Student: Which surface of the target, bacterial small ribosomal subunit protein bS6, does this minibinder cover?

The target is: MRTYEMMFVLRPDLEEEQVLETKERLQKIIADFGGEFINAADGWGKKRLAYAIDDYVEGIYSLWYFKGKPETVDELDRIIKISENFLRHIIIRQDEK

The starting binder is: SKEERLERLMERFAEIAAVFYLDEQKAKVEAALNSGLSDREKVEKLREIAREVAEESEGEEIDIDKAFIARQLIKAMQDLVDVMQ

Here is the predicted structure of the unmutated complex.
């Protein structure tokens, strides 16, 4: 398993319960596909975007660290890409030099 | 072919770096790509550039857009390294 960093941006118009459900779904995917959630970085949250995305000028920013396999990353990418709750995301290998 | 994949990935890196607030990094990318350096040396230059952007995104006020771009550059560099093996 490798350590990954995931940055993602949720729509600002989601209710707090919807944000929590979305995050819980992502954590379940990590666990179901051979991974382990490590932590969420502090200090992120609702931020103004430099450029509007689909007419949104804000987003709910999160930065997560998790351990996983290639299939863990692939499923996260797949689910996020088809979900309308996400404005942006990127997953990178954390321990690349 | 491997050479075509490397070329496309290097062009992708250059496209990501071609944002208006990365003028210095954009110039460094173009210089590296137009150089006579080997592919390995070019990738090392791109790695340094990605690291530089990442470090700049962690200043006193976090620039969320630059932080996202830095990660896109890092991802593009990781794809390059994977192909070069």
């Amino acid at each position: 398993m490798r350590t990954y960093e995931m940055m993602f941006v949720l729509r600002p118009d989601l209710e707090e319960e919807q944000v929590l459900e979305t995050k819980e779904r992502l954590q379940k995917i990590i666990a179901d596909f051979g991974g382990e959630f490590i932590n969420a970085a502090d200090g992120w949250g609702k931020k103004r975007l430099a450029y509007a995305i689909d007419d949104y000028v804000e987003g709910i920013y999160s930065l997560w660290y998790f351990k996983g396999k290639p299939e863990t990353v692939d499923e996260l990418d797949r689910i996020i890409k088809i979900s309308e709750n996400f404005l942006r995301h990127i997953i990178i290998r954390q321990d690349e030099k | 072919s491997k050479e075509e994949r490397l070329e496309r990935l290097m062009e992708r890196f250059a496209e990501i770096a071609a944002v208006f607030y990365l003028d210095e990094q954009k110039a460094k990318v173009e210089a590296a790509l137009n150089s006579g350096l080997s592919d390995r040396e070019k990738v090392e230059k791109l790695r340094e550039i990605a690291r530089e952007v990442a470090e700049e995104s962690e200043g006193e006020e976090i620039d969320i857009d630059k932080a996202f771009i830095a990660r896109q550059l890092i991802k593009a560099m990781q794809d390059l390294v994977d192909v070069m093996q």

Tutor: Its fourth helix lies across the target's strands, covering hydrophobic Met7, Ile90 and Ile92 and forming salt bridges to Glu5, Arg88 and Arg93. All structures and binding outcomes here are computed, not measured.

Student: Are the first round's binder changes, I69A and Q72R, expected to increase affinity?

Tutor: No, a decrease is expected. Position 69 makes no lasting contact either way. Arg72 reaches the target's Ile90 but sits near its Arg88, suggesting charge repulsion. The starting design remains the parent, the best so far.

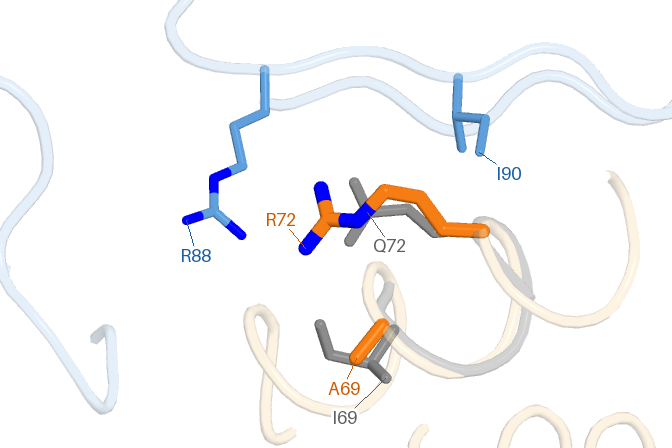
Q72R and I69A, with old side chains gray, new ones orange, and target Arg88 and Ile90 blue. Throughout, dashed lines are the polar contacts of just the one model drawn; the description keeps to bonds found in a majority of the models.

Student: Would F20Y, R71V and D82A be a gain or a loss?

Tutor: A large predicted loss, with no reliable placement of the binder. Its Arg71 and Asp82 pair with target Glu5 and Arg93, and losing both salt bridges probably matters more than changing noncontacting Phe20.

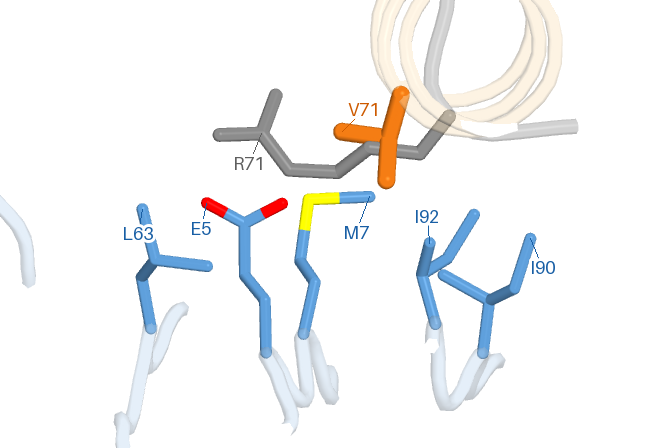
R71V beside target Glu5, Met7, Ile90 and Ile92.

Student: Do I64V and D65K weaken the interaction?

Tutor: Yes, sharply in the model, leaving the pose uncertain. Lysine replaces the binder's partner for target Arg88, plausibly turning attraction into repulsion, though valine may contribute.

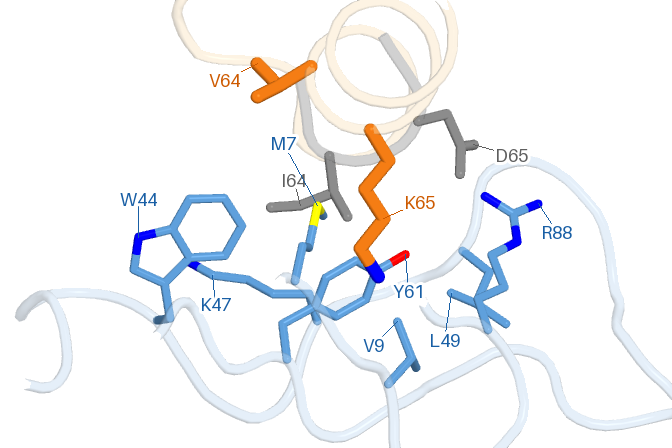
D65K and I64V overlaid on the parent's pose, near target Lys47, Tyr61 and Arg88.

Student: Should L22S, E58A and I64A raise affinity?

Tutor: Yes, an increase is expected, and this becomes the parent. Smaller Ala64 still meets target Lys47 and Tyr61, Ala58 grazes target Asp42 and Gly43, and Ser22 makes no lasting contact. The binder shifts, bringing its third helix's Arg47 and Arg51 against target Gln94 and Tyr65. Less bulk or less negative charge may allow this, but no change is isolated.

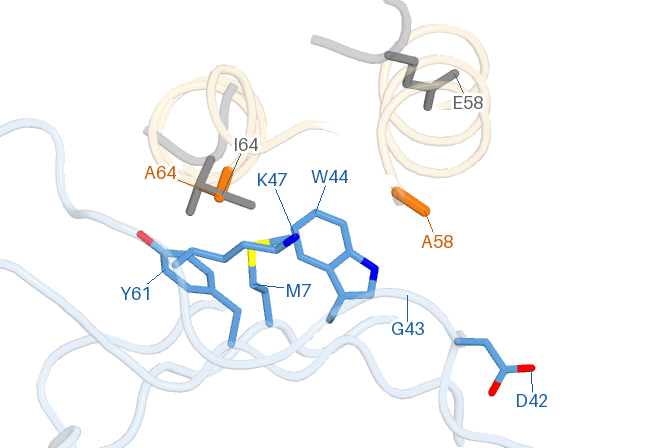
I64A and E58A with target Asp42, Gly43, Lys47 and Tyr61.

Student: Would A58E, A64V and A67Q help or hurt binding?

Tutor: They are predicted to hurt. Glu58 loses the loop's light touch, Val64 keeps target Tyr61 but loses Lys47, and Gln67 presses on target Met7. The bulkier helix face may seat less well.

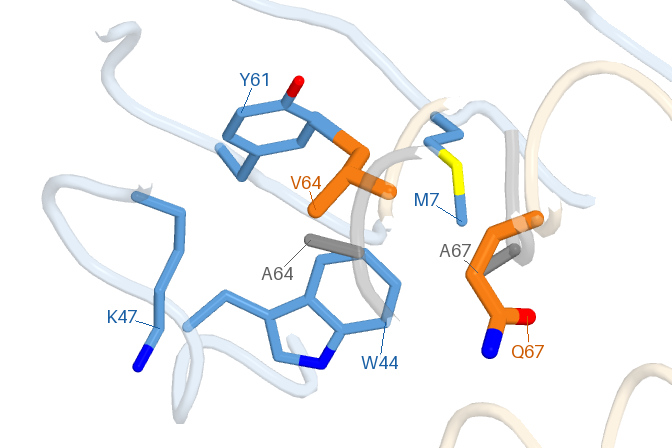
A64V and A67Q with target Met7, Trp44, Lys47 and Tyr61.

Student: Do R47H and D65G loosen the interaction?

Tutor: Yes, greatly, in a prediction with no dependable pose. Glycine cannot keep the salt bridge to target Arg88, and histidine may be too short to keep the hydrogen bond to target Gln94's backbone.

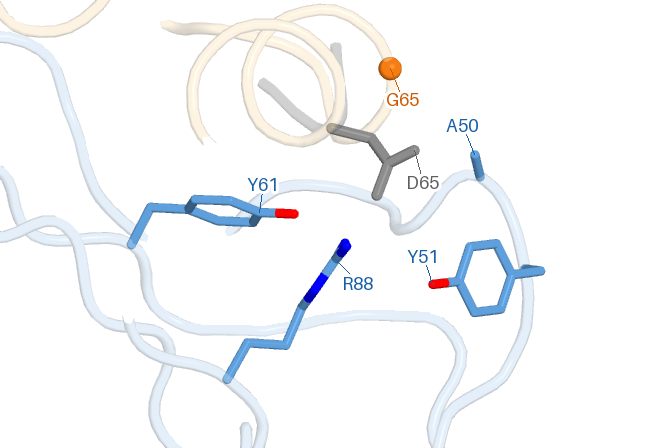
D65G overlaid on the parent's pose, near target Ala50 and Arg88.

Student: Is higher affinity expected from E44D, E61P and D65L?

Tutor: No, a steep drop is expected, and the placement is unclear. Leucine resembles the binder's Asp65 in size but offers target Arg88 no charge. That is a likely cause, though the other changes could add to it.

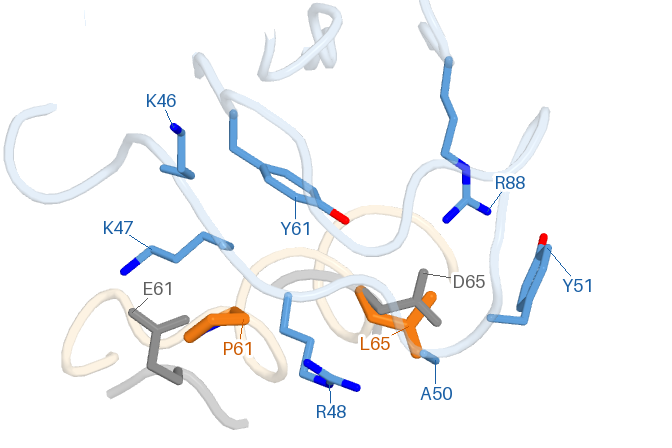
D65L and E61P overlaid on the parent's pose, near target Lys47, Ala50 and Arg88.

Student: Are E44N, F68W and I74M a gain or a loss?

Tutor: Neither, by prediction, so the parent stays. Trp68 covers the same target residues as phenylalanine: Met7, Arg88, His89 and Ile90. Met74, like isoleucine, only brushes target Ile92. Asn44 trades a like-charge approach to target Glu96 for a hydrogen bond, without net benefit.

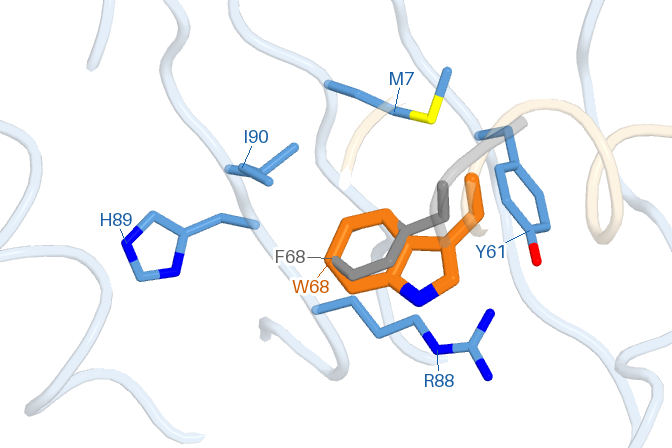
F68W against target Met7, Arg88, His89 and Ile90.

Student: Do A64M and I74K weaken binding?

Tutor: Yes, the modelled loss is large, with no trustworthy pose. Methionine may crowd target Lys47 and Tyr61, while lysine would bring a charge beside the target's hydrophobic Ile92.

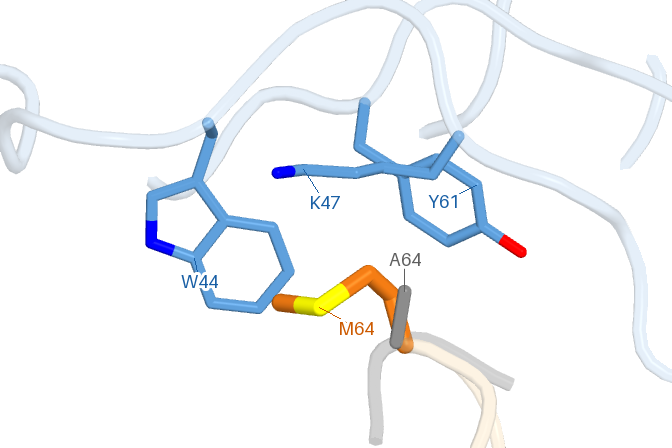
A64M beside target Trp44, Lys47 and Tyr61.

Student: Should R47K and R71T increase affinity?

Tutor: No, a large decrease is expected. Thr71 touches target Ile90 and Ile92 but loses Met7 and the Glu5 salt bridge, probably the greater cost. The binder's Lys47 moves its hydrogen bond from the backbone of target Gln94 to that of Arg93.

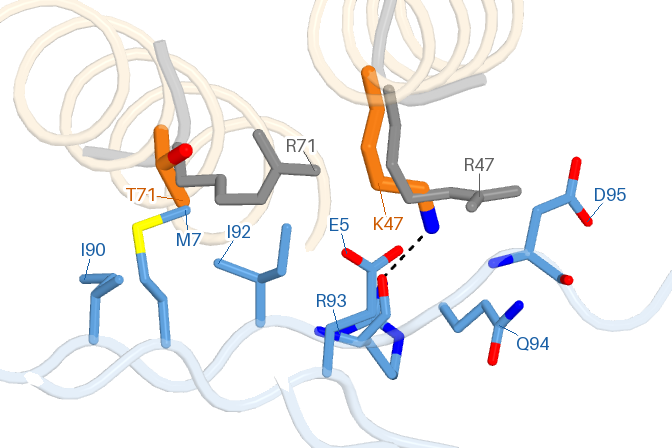
R47K and R71T with target Glu5, Met7, Ile90, Arg93 and Gln94.

Student: Would binding gain or lose from R47M, A67L and I74M?

Tutor: It loses heavily in the prediction. Leu67 and Met74 settle against target Trp44 and Ile92, but Met47 gives up the hydrogen bond to target Gln94. The added packing apparently cannot compensate, or leucine itself fits poorly.

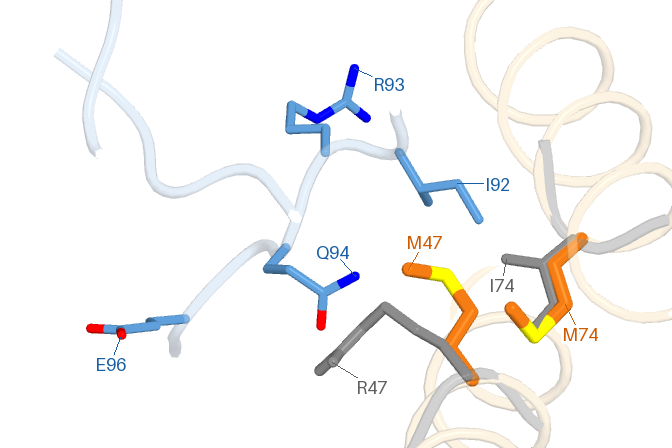
R47M and I74M near target Ile92, Arg93 and Gln94.

Student: Do F68Y and D82E weaken the interaction?

Tutor: Yes, severely in the model, which finds no convincing pose. Tyrosine's hydroxyl may be unwelcome near target Met7 and Ile90, and the longer glutamate may pair less well with target Arg93.

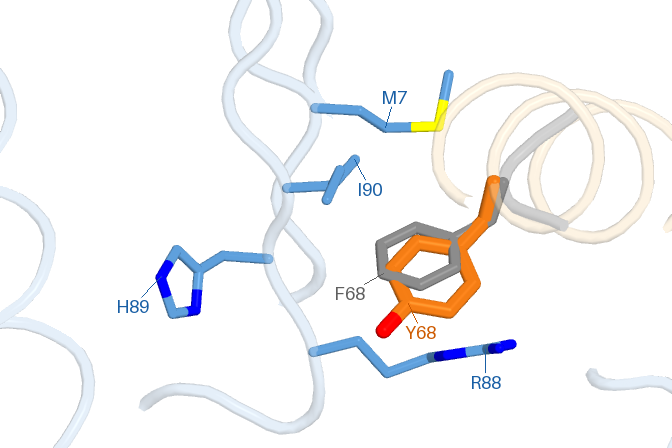
F68Y overlaid on the parent's pose, with target Met7, Arg88, His89 and Ile90.

Student: Are V53A and A54V expected to raise affinity?

Tutor: Yes, a rise is expected, and both carry forward into the new parent. In the third helix, Ala54 only skims target Trp44 and Leu63, whereas Val54 rests against Trp44. Position 53 has no lasting target contact, so better hydrophobic packing at 54 is the likelier explanation, though it is not tested alone.

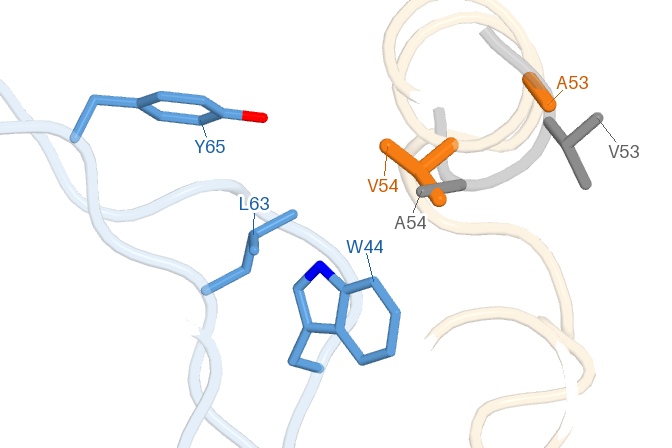
A54V and V53A near target Trp44, Leu63 and Tyr65.

Student: Would R51I, I62Q and Q78M be a gain or a loss?

Tutor: A large computed loss, with the pose unresolved. In the parent, Arg51 hydrogen-bonds to target Gln94, Gln78 to target Arg93's backbone, and loop residue Ile62 leans on target Trp44. Each replacement swaps polar and hydrophobic character, so any could be responsible.

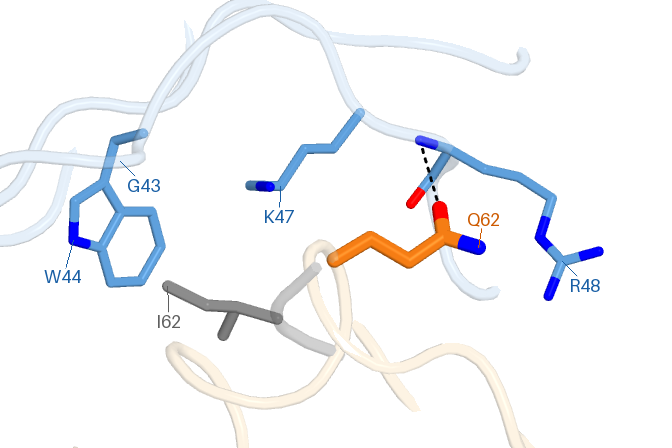
I62Q near target Gly43, Trp44 and Lys47.

Student: Do F68Y, R71I and Q78W loosen binding?

Tutor: Yes, predicted binding falls steeply, and no placement is reliable. Isoleucine cannot pair with target Glu5, tryptophan may not fit beside target Arg93, and tyrosine again brings its hydroxyl.

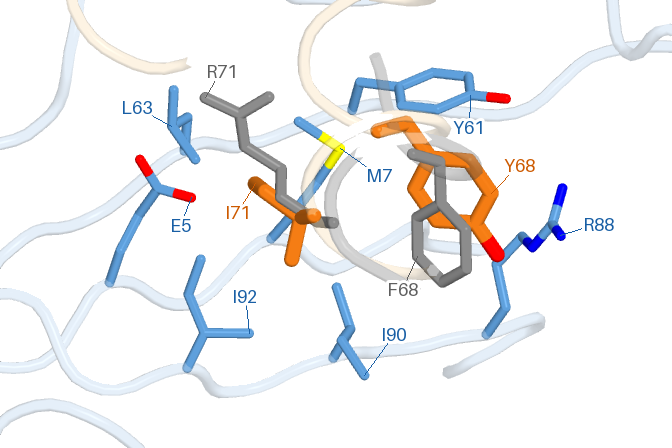
F68Y and R71I overlaid on the parent's pose, with target Glu5, Met7 and Ile90.

Student: Should E44K, D65G and A67I improve affinity?

Tutor: No, a large decline is expected. Gly65 loses target Ala50 and Arg88, Ile67 meets target Met7 instead of Trp44, and the hydrogen bonds to target Gln94 disappear. Lys44's contact with target Glu96 apparently cannot offset this.

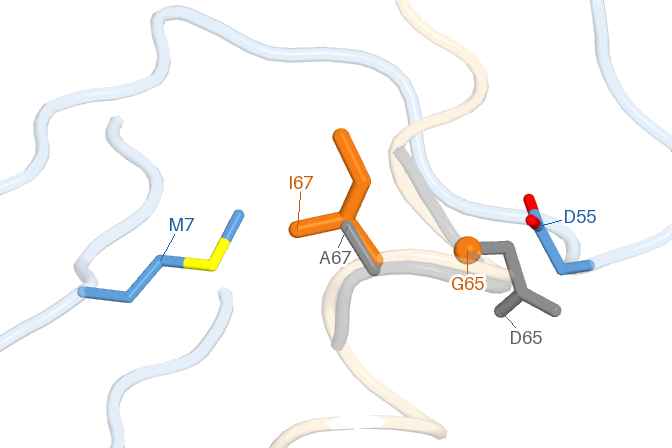
D65G and A67I near target Met7 and Asp55, with the parent overlaid on the new pose.

Student: Would F68W and Q72D help or hurt?

Tutor: They are predicted to hurt greatly. Trp68 keeps its position's contacts and adds target Val9, while Asp72 merely grazes target Ile90, so contacts do not explain it. Tryptophan's earlier tolerance points toward Asp72 or the combination.

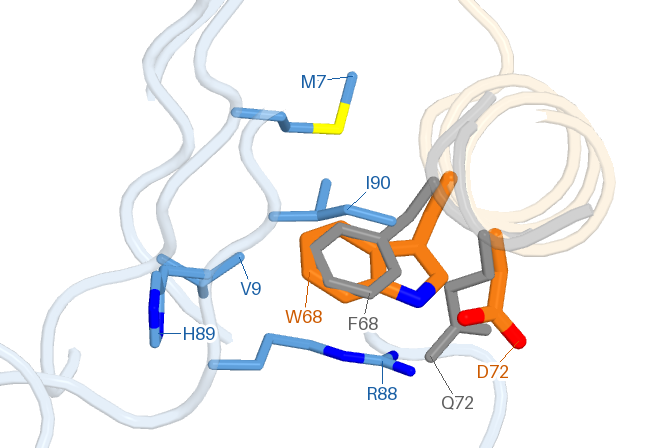
F68W and Q72D with target Met7, Val9, Arg88 and Ile90.

Student: Which design is best overall?

Tutor: The one carrying L22S, V53A, A54V, E58A and I64A, predicted to bind far better than the start, with a confidently modelled interface.

Its sequence is: SKEERLERLMERFAEIAAVFYSDEQKAKVEAALNSGLSDREKVEKLREIAREAVEESAGEEIDADKAFIARQLIKAMQDLVDVMQ

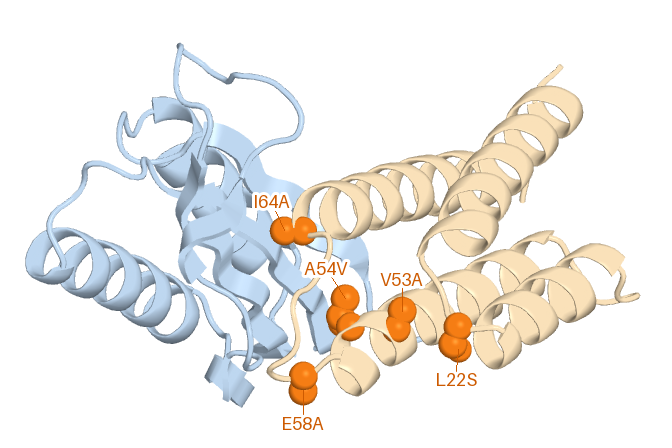
The final complex, with target pale blue, binder pale orange, and side chains differing from the start as orange spheres.

Student: What does this target want from a binder?

Tutor: Since changes come in groups, individual preferences are inferred. On the binder's fourth helix, the predictions favor Phe68 over target Met7 and Ile90, flanked by complementary charges: Asp65 for target Arg88, Arg71 for target Glu5, and Asp82 for target Arg93. They favor hydrogen-bond donors too, with binder Arg47 and Arg51 reaching target Gln94, and Gln78 reaching the backbone of target Arg93.

Around target Trp44, they favor hydrophobic Val54 and Ile62 alongside small Ala64 and Ala67. They argue against enlarging those alanines, removing the salt bridges, or giving the binder tyrosine at 68 or a charge at 72.